Biochemist: The target is a bacterial ArsR family transcriptional regulator, with this sequence: MNDQCCQIFHALGDKTRLKILELLKEKEICVTDICTHFDMTQPSISHHLDILKRAGLVSSEKRGREVYYTFKKDILVECCGKQFSVFDLALKPK

The starting binder is a nanobody: DVQLVESGGGLVQPGGSLRLSCAASESIDNMPYVAWYRQGPGEQRELVAVIFGEELTFYADSVKGRFTISRDNAKNMVYLLMSNLRPEDTAVYYCNRLDSGPWGQGTQVTVSS

How does it sit?

Structural biologist: Every structure and binding effect here is computed, not measured. Numbering is sequential along each chain, not by an antibody scheme. The binder meets a mostly helical surface. In CDR2, Phe52 rests on the target's Phe9, Leu12, Leu76 and Cys80, with Leu56 and Phe58 covering nonpolar ground nearby, while Glu54 and Glu55 make polar contacts. Pro32 and Tyr33 of CDR1, framework Leu47 and CDR3 Leu98 add packing. Mutations are always in the binder.

Biochemist: Does Asp29→Asn/Phe52→Pro reduce binding?

Structural biologist: Yes, predicted binding falls sharply, and no reliable pose emerges. Asp29 only grazes the target's Lys15, but Phe52 fills a hydrophobic patch. Proline has far less reach and constrains the backbone, making it the likelier culprit.

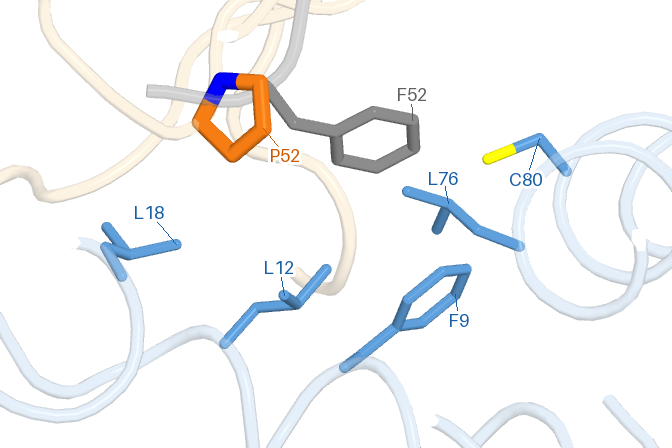
Phe52→Pro near the target's Phe9, Leu12, Leu76 and Cys80, with the old side chain gray, the new one orange and target residues blue. Each close-up shows one of several predicted models, with close polar atoms joined by dashes; the discussion ignores those that don't recur across predictions.

Biochemist: Would Leu56→Trp/Gly101→Asn mature affinity?

Structural biologist: No, it erodes predicted affinity severely, leaving the pose uncertain. Leu56 lies against the target's Leu21, Lys25 and Phe71, where an indole may be too bulky. Gly101 has no stable contact, though replacing it could alter CDR3.

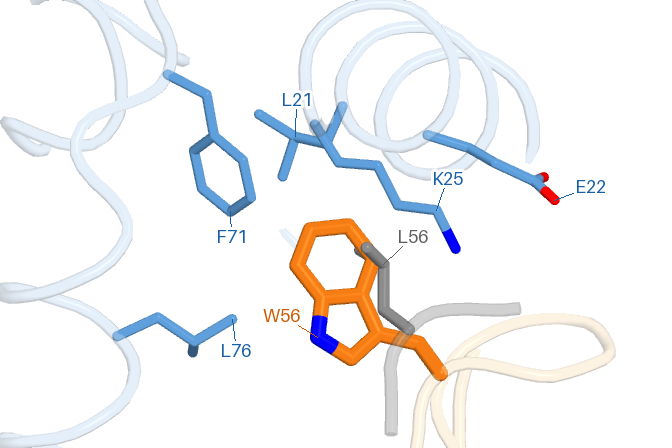
Leu56→Trp beside the target's Leu21, Lys25 and Phe71.

Biochemist: Does the Gly53→Arg/Ser100→Ala variant bind less well than the incumbent, our best design so far?

Structural biologist: Yes, far less well in the prediction, with no dependable placement. Gly53 brushes the target's Leu18 and Glu22, while Ser100 makes no lasting contact. Arginine could in principle pair with Glu22, but the loop may have no room for it.

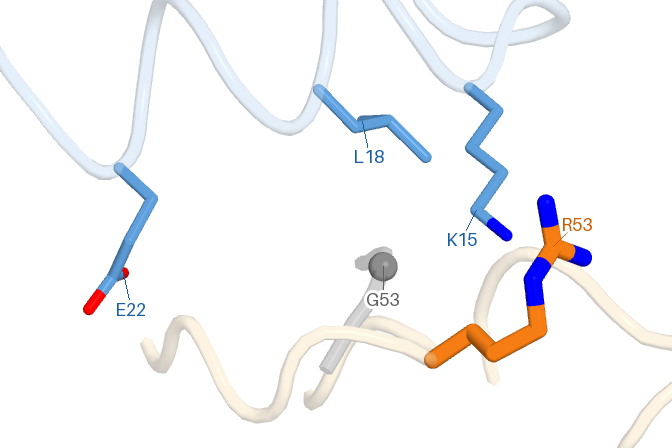
Gly53→Arg near the target's Leu18 and Glu22.

Biochemist: Does Pro32→Lys/Phe52→Tyr/Leu56→Met/Gly101→Asn weaken binding?

Structural biologist: Yes, predicted binding drops steeply and the pose is unresolved. Three packing residues change together: Pro32, on the target's Gly13, becomes charged, Phe52 gains a hydroxyl in nonpolar surroundings, and Leu56 becomes more flexible. The blame cannot be divided.

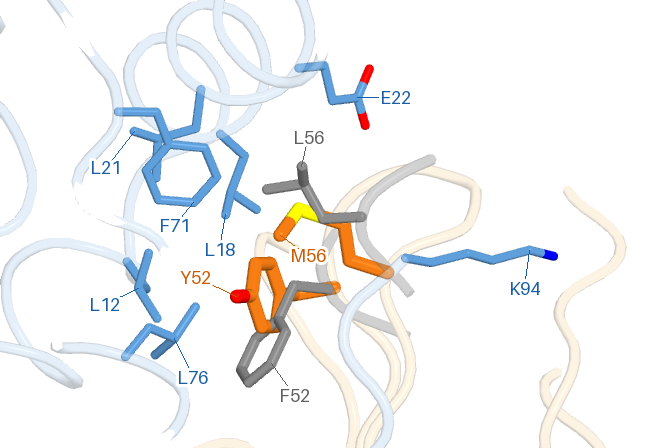
Phe52→Tyr and Leu56→Met among the target's Leu12, Leu21, Phe71 and Leu76.

Biochemist: Is Asp29→Asn/Val50→Asp an affinity-maturing change?

Structural biologist: No, predicted affinity is much lower, without a trustworthy pose. The contacts explain little, as Asp29 is peripheral and Val50 has no steady partner. Losing a negative charge near the target's Lys15 might matter, as might putting one into the nanobody's hydrophobic face.

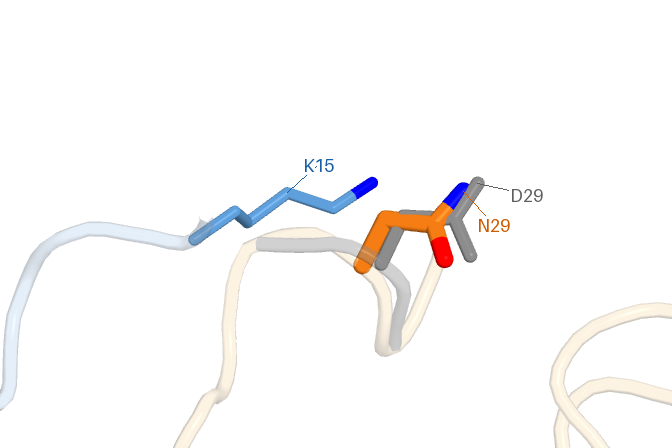
Asp29→Asn near the target's Lys15, with the variant overlaid on the incumbent's pose.

Biochemist: Does Gly53→Asn/Leu56→Phe bind less well than the incumbent?

Structural biologist: Yes, it is predicted to bind much less well, and cannot be placed confidently. Both mutations add bulk to CDR2, one by the target's Leu18 and Glu22, the other by Leu21 and Phe71, so crowding is plausible.

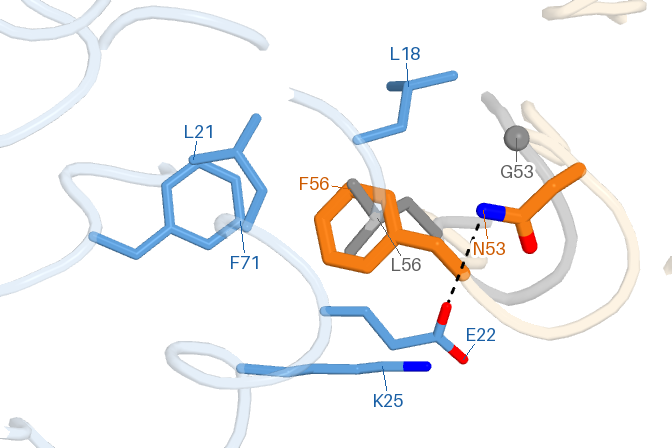
Gly53→Asn and Leu56→Phe facing the target's Leu18, Leu21, Glu22 and Phe71.

Biochemist: Does Pro32→Asn/Leu56→Ile/Leu98→Lys/Gly101→Leu reduce binding?

Structural biologist: No, predicted binding holds in a shifted pose. Asn32 hydrogen-bonds to the target's Gly13 backbone and reaches Leu18. Ile56 keeps Leu21 and Phe71, trading Lys25 for Glu22, so a leucine-sized branched chain seems to fit. Lys98 still lies on Phe9, and Leu101 finds no stable partner. However, the binder's Tyr33 loses Leu12 and its Phe58 loses Leu76, perhaps cancelling any gain. The starting design stays.

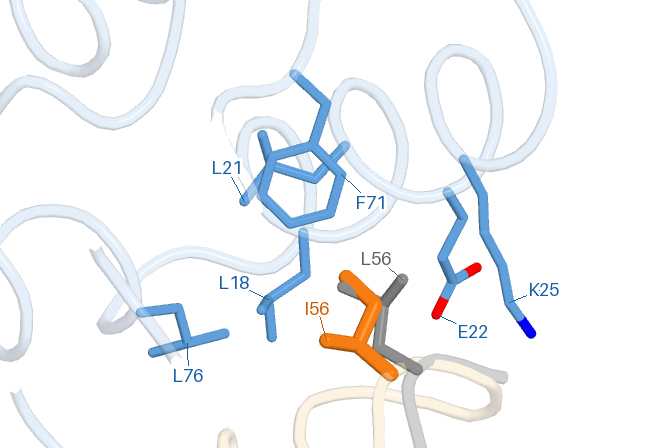
Leu56→Ile against the target's Leu21, Glu22 and Phe71.

Biochemist: Would Leu56→Phe/Gly101→Leu count as maturation?

Structural biologist: No, it erodes predicted affinity, and the pose is unreliable. Leu101 appears in the previous, neutral variant, so suspicion falls on Phe56. The site by the target's Leu21 and Phe71 seems to suit leucine better than a ring.

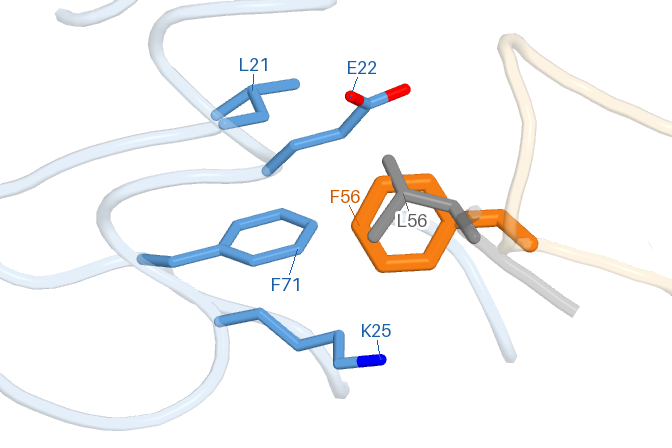
Leu56→Phe next to the target's Leu21, Lys25 and Phe71.

Biochemist: Is Phe52→Leu/Gly53→His/Phe58→Val/Ser100→Asn a poorer binder than the incumbent?

Structural biologist: Yes, far poorer by prediction, with no settled pose. The rings covering the target's Phe9, Leu12, Leu76, Val77 and Cys80 give way to smaller groups, and position 53 again acquires a side chain. Either could be costly.

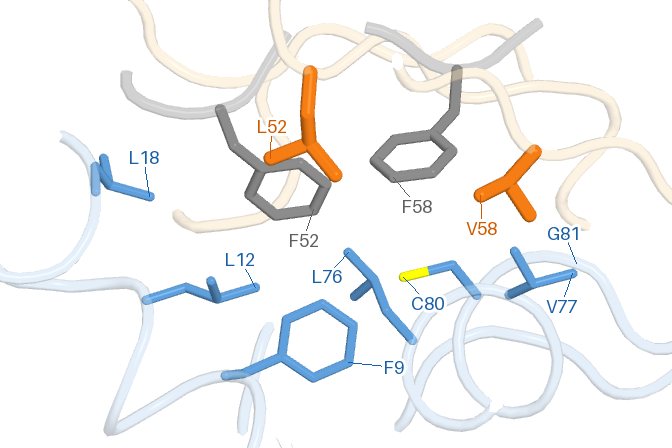
Phe52→Leu and Phe58→Val over the target's Phe9, Leu12, Leu76, Val77 and Cys80.

Biochemist: Does Pro32→Gly/Phe58→Tyr lower binding?

Structural biologist: No, computed binding is about level. Gly32 gives up the packing on the target's Gly13 and only skims Leu12 and Leu18. Tyr58 rests on Cys80 instead of Leu76 and Val77. Neither original side chain looks indispensable, but the incumbent stands.

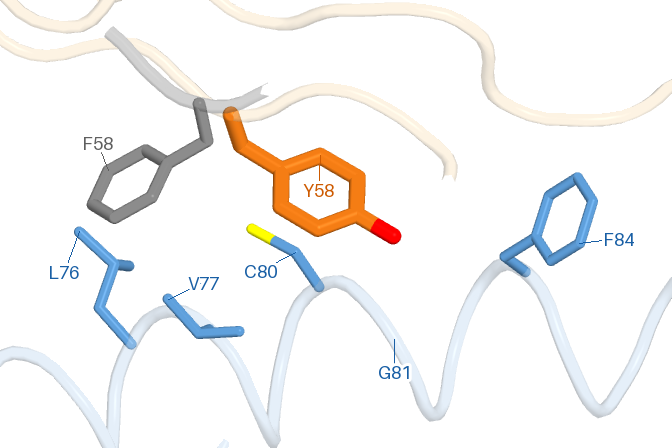
Phe58→Tyr near the target's Leu76, Val77 and Cys80.

Biochemist: Would Tyr33→Phe/Glu54→Asp/Leu98→Lys/Gly101→Leu mature affinity?

Structural biologist: No, predicted affinity stays flat as the pose moves. Phe33 leaves the target's Leu12 for Phe9 and Phe84, and the binder's Ala35 and Tyr37 also gain Phe84. Against that, Asp54 loses Glu54's backbone hydrogen bond to Glu22, and Lys98 leaves Phe9, merely grazing Gln83 and Phe84. Also gone are the contacts of the binder's Pro32 with Gly13, Phe52 with Phe9, and Glu55 with Lys25. It looks like an even trade, and is not kept.

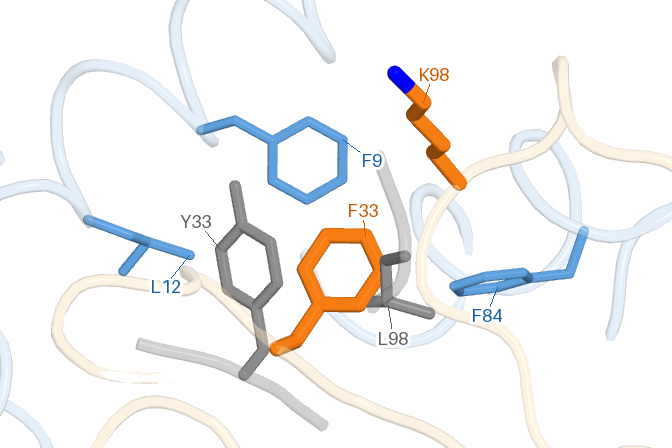
Tyr33→Phe and Leu98→Lys around the target's Phe9, Leu12 and Phe84.

Biochemist: Does Tyr33→Phe/Glu55→Val bind less well than the incumbent?

Structural biologist: Yes, less well in the model, and its placement is doubtful. Phe33 is tolerated in the previous variant, which points toward Val55. Glu55 forms a salt bridge with the target's Lys25 but sits near the like-charged Glu22. Valine removes that repulsion, yet its side chain can hydrogen-bond with neither.

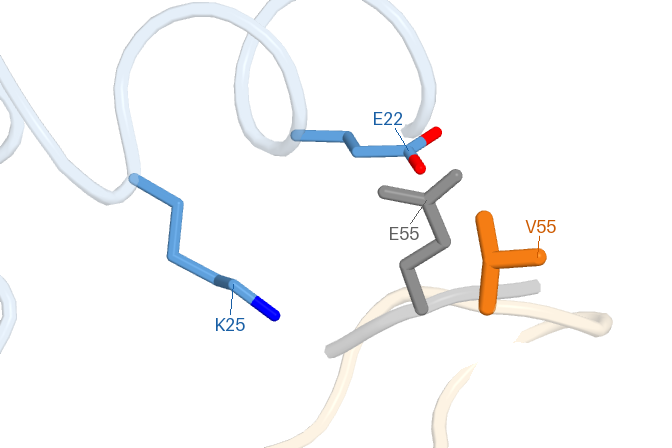
Glu55→Val beside the target's Glu22 and Lys25.

Biochemist: Does Asp29→Tyr/Pro32→Ile/Tyr33→Ile/Gly53→Arg reduce binding?

Structural biologist: Yes, heavily, the prediction says, and no credible pose remains. Three mutations remodel CDR1 where it meets the target's Leu12, Gly13 and Lys15. But every variant replacing Gly53 has fared far worse, so Arg53 may be enough to explain it.

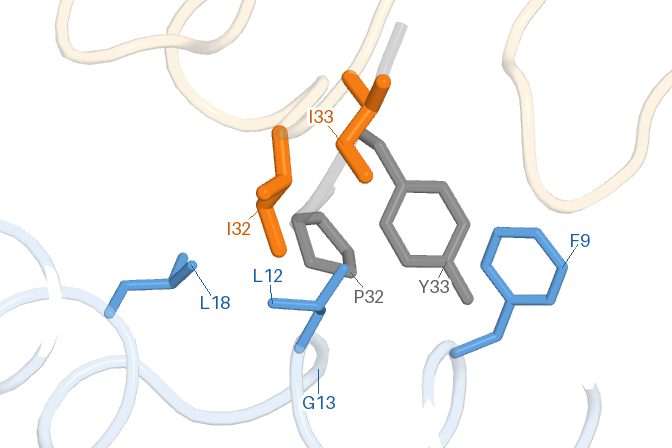
Pro32→Ile and Tyr33→Ile near the target's Phe9, Leu12, Gly13 and Leu18.

Biochemist: Would Pro32→Leu/Glu55→Ser be considered affinity-maturing?

Structural biologist: Yes, it matures predicted affinity and becomes the incumbent. The pose shifts, and Leu32 extends proline's contact with the target's Gly13 to Lys15 and Leu18. Ser55 surrenders the Lys25 salt bridge but hydrogen-bonds to Glu22, replacing repulsion with a polar contact that valine's side chain cannot make. Either mutation, or both, may supply the gain.

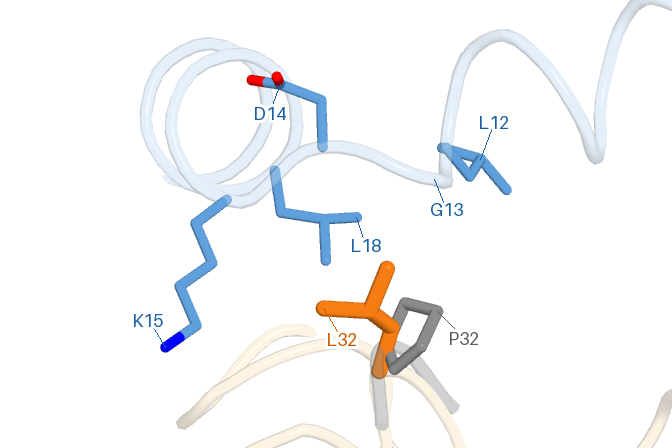
Pro32→Leu against the target's Gly13, Lys15 and Leu18.

Biochemist: Does Asn30→Asp/Leu32→Lys/Tyr33→Met/Phe52→Ala bind less well than this new incumbent?

Structural biologist: Yes, predicted binding is weaker. Lys32 loses leucine's packing, and Ala52 abandons the hydrophobic patch, just brushing the target's Leu18 and Glu22. Asp30 grazes Lys15 as before, and Met33 adds Leu12 to the Phe9 contact that Tyr33 now makes. The binder resettles, with its Tyr37 hydrogen-bonding to the Cys80 backbone, Val50 on Cys80 and Phe58 on Lys73, apparently without making up the loss.

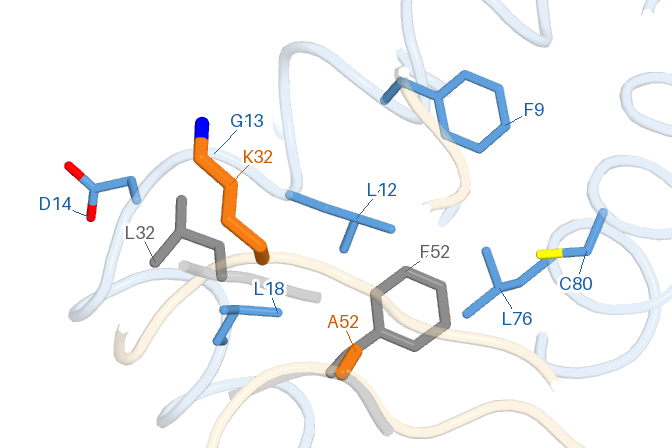
Phe52→Ala and Leu32→Lys near the target's Phe9, Leu12, Gly13, Leu18 and Leu76.

Biochemist: Does Tyr33→Ile/Phe58→Leu/Asp99→Phe/Ser100→Gly reduce binding?

Structural biologist: No, predicted binding rises greatly, and all four are kept. Asp99 has no steady partner, whereas Phe99 packs against the target's Phe9 and Gln83. Ile33 leaves Phe9 and only skims Leu12, perhaps making room. Leu58 moves from Leu76 and Val77 to Val77 and Cys80, which the binder's Phe52 releases. Gly100, like serine, makes no stable contact. The new aromatic packing is an attractive explanation, but no variant isolates it.

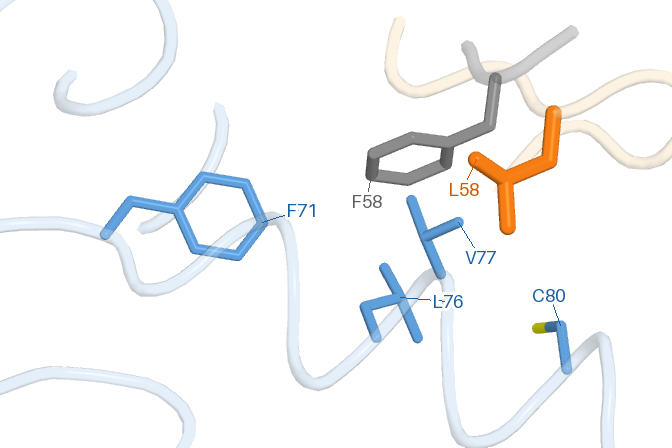
Phe58→Leu by the target's Leu76, Val77 and Cys80.

Biochemist: Which design is best overall?

Structural biologist: That one, carrying Pro32→Leu/Tyr33→Ile/Glu55→Ser/Phe58→Leu/Asp99→Phe/Ser100→Gly. It is predicted to bind far better than the start, with moderate confidence in its interface: DVQLVESGGGLVQPGGSLRLSCAASESIDNMLIVAWYRQGPGEQRELVAVIFGESLTLYADSVKGRFTISRDNAKNMVYLLMSNLRPEDTAVYYCNRLFGGPWGQGTQVTVSS

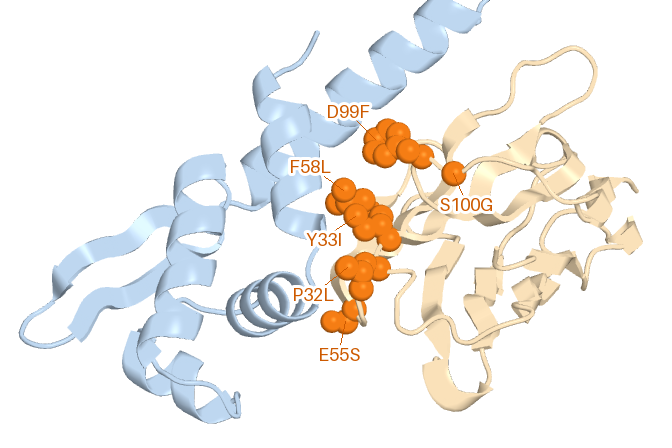
The final complex, with the target pale blue, the binder pale orange and side chains that differ from the start as orange spheres.

Biochemist: So what does this target want from a binder?

Structural biologist: The predictions favor broad hydrophobic coverage. That means the binder's Phe52 on the target's Leu12 and Leu76, a branched aliphatic at 56 on Leu21 and Phe71, and Leu58 on Val77 and Cys80. Leu32 covers Gly13 through Lys15 and Leu18, while Leu47, Leu98 and Phe99 together cover Phe9, Gln83 and Phe84.

At the charged rim they favor hydrogen bonds: from the binder's Asp29 and Asn30 to Lys15, from Glu54 to Glu22, and from a small, neutral Ser55 to Glu22 and Lys25.

They argue against replacing Gly53 or Phe52, and against rings at 56, valine at 55 or lysine at 32. Since mutations always come in groups, each single-position preference remains an inference.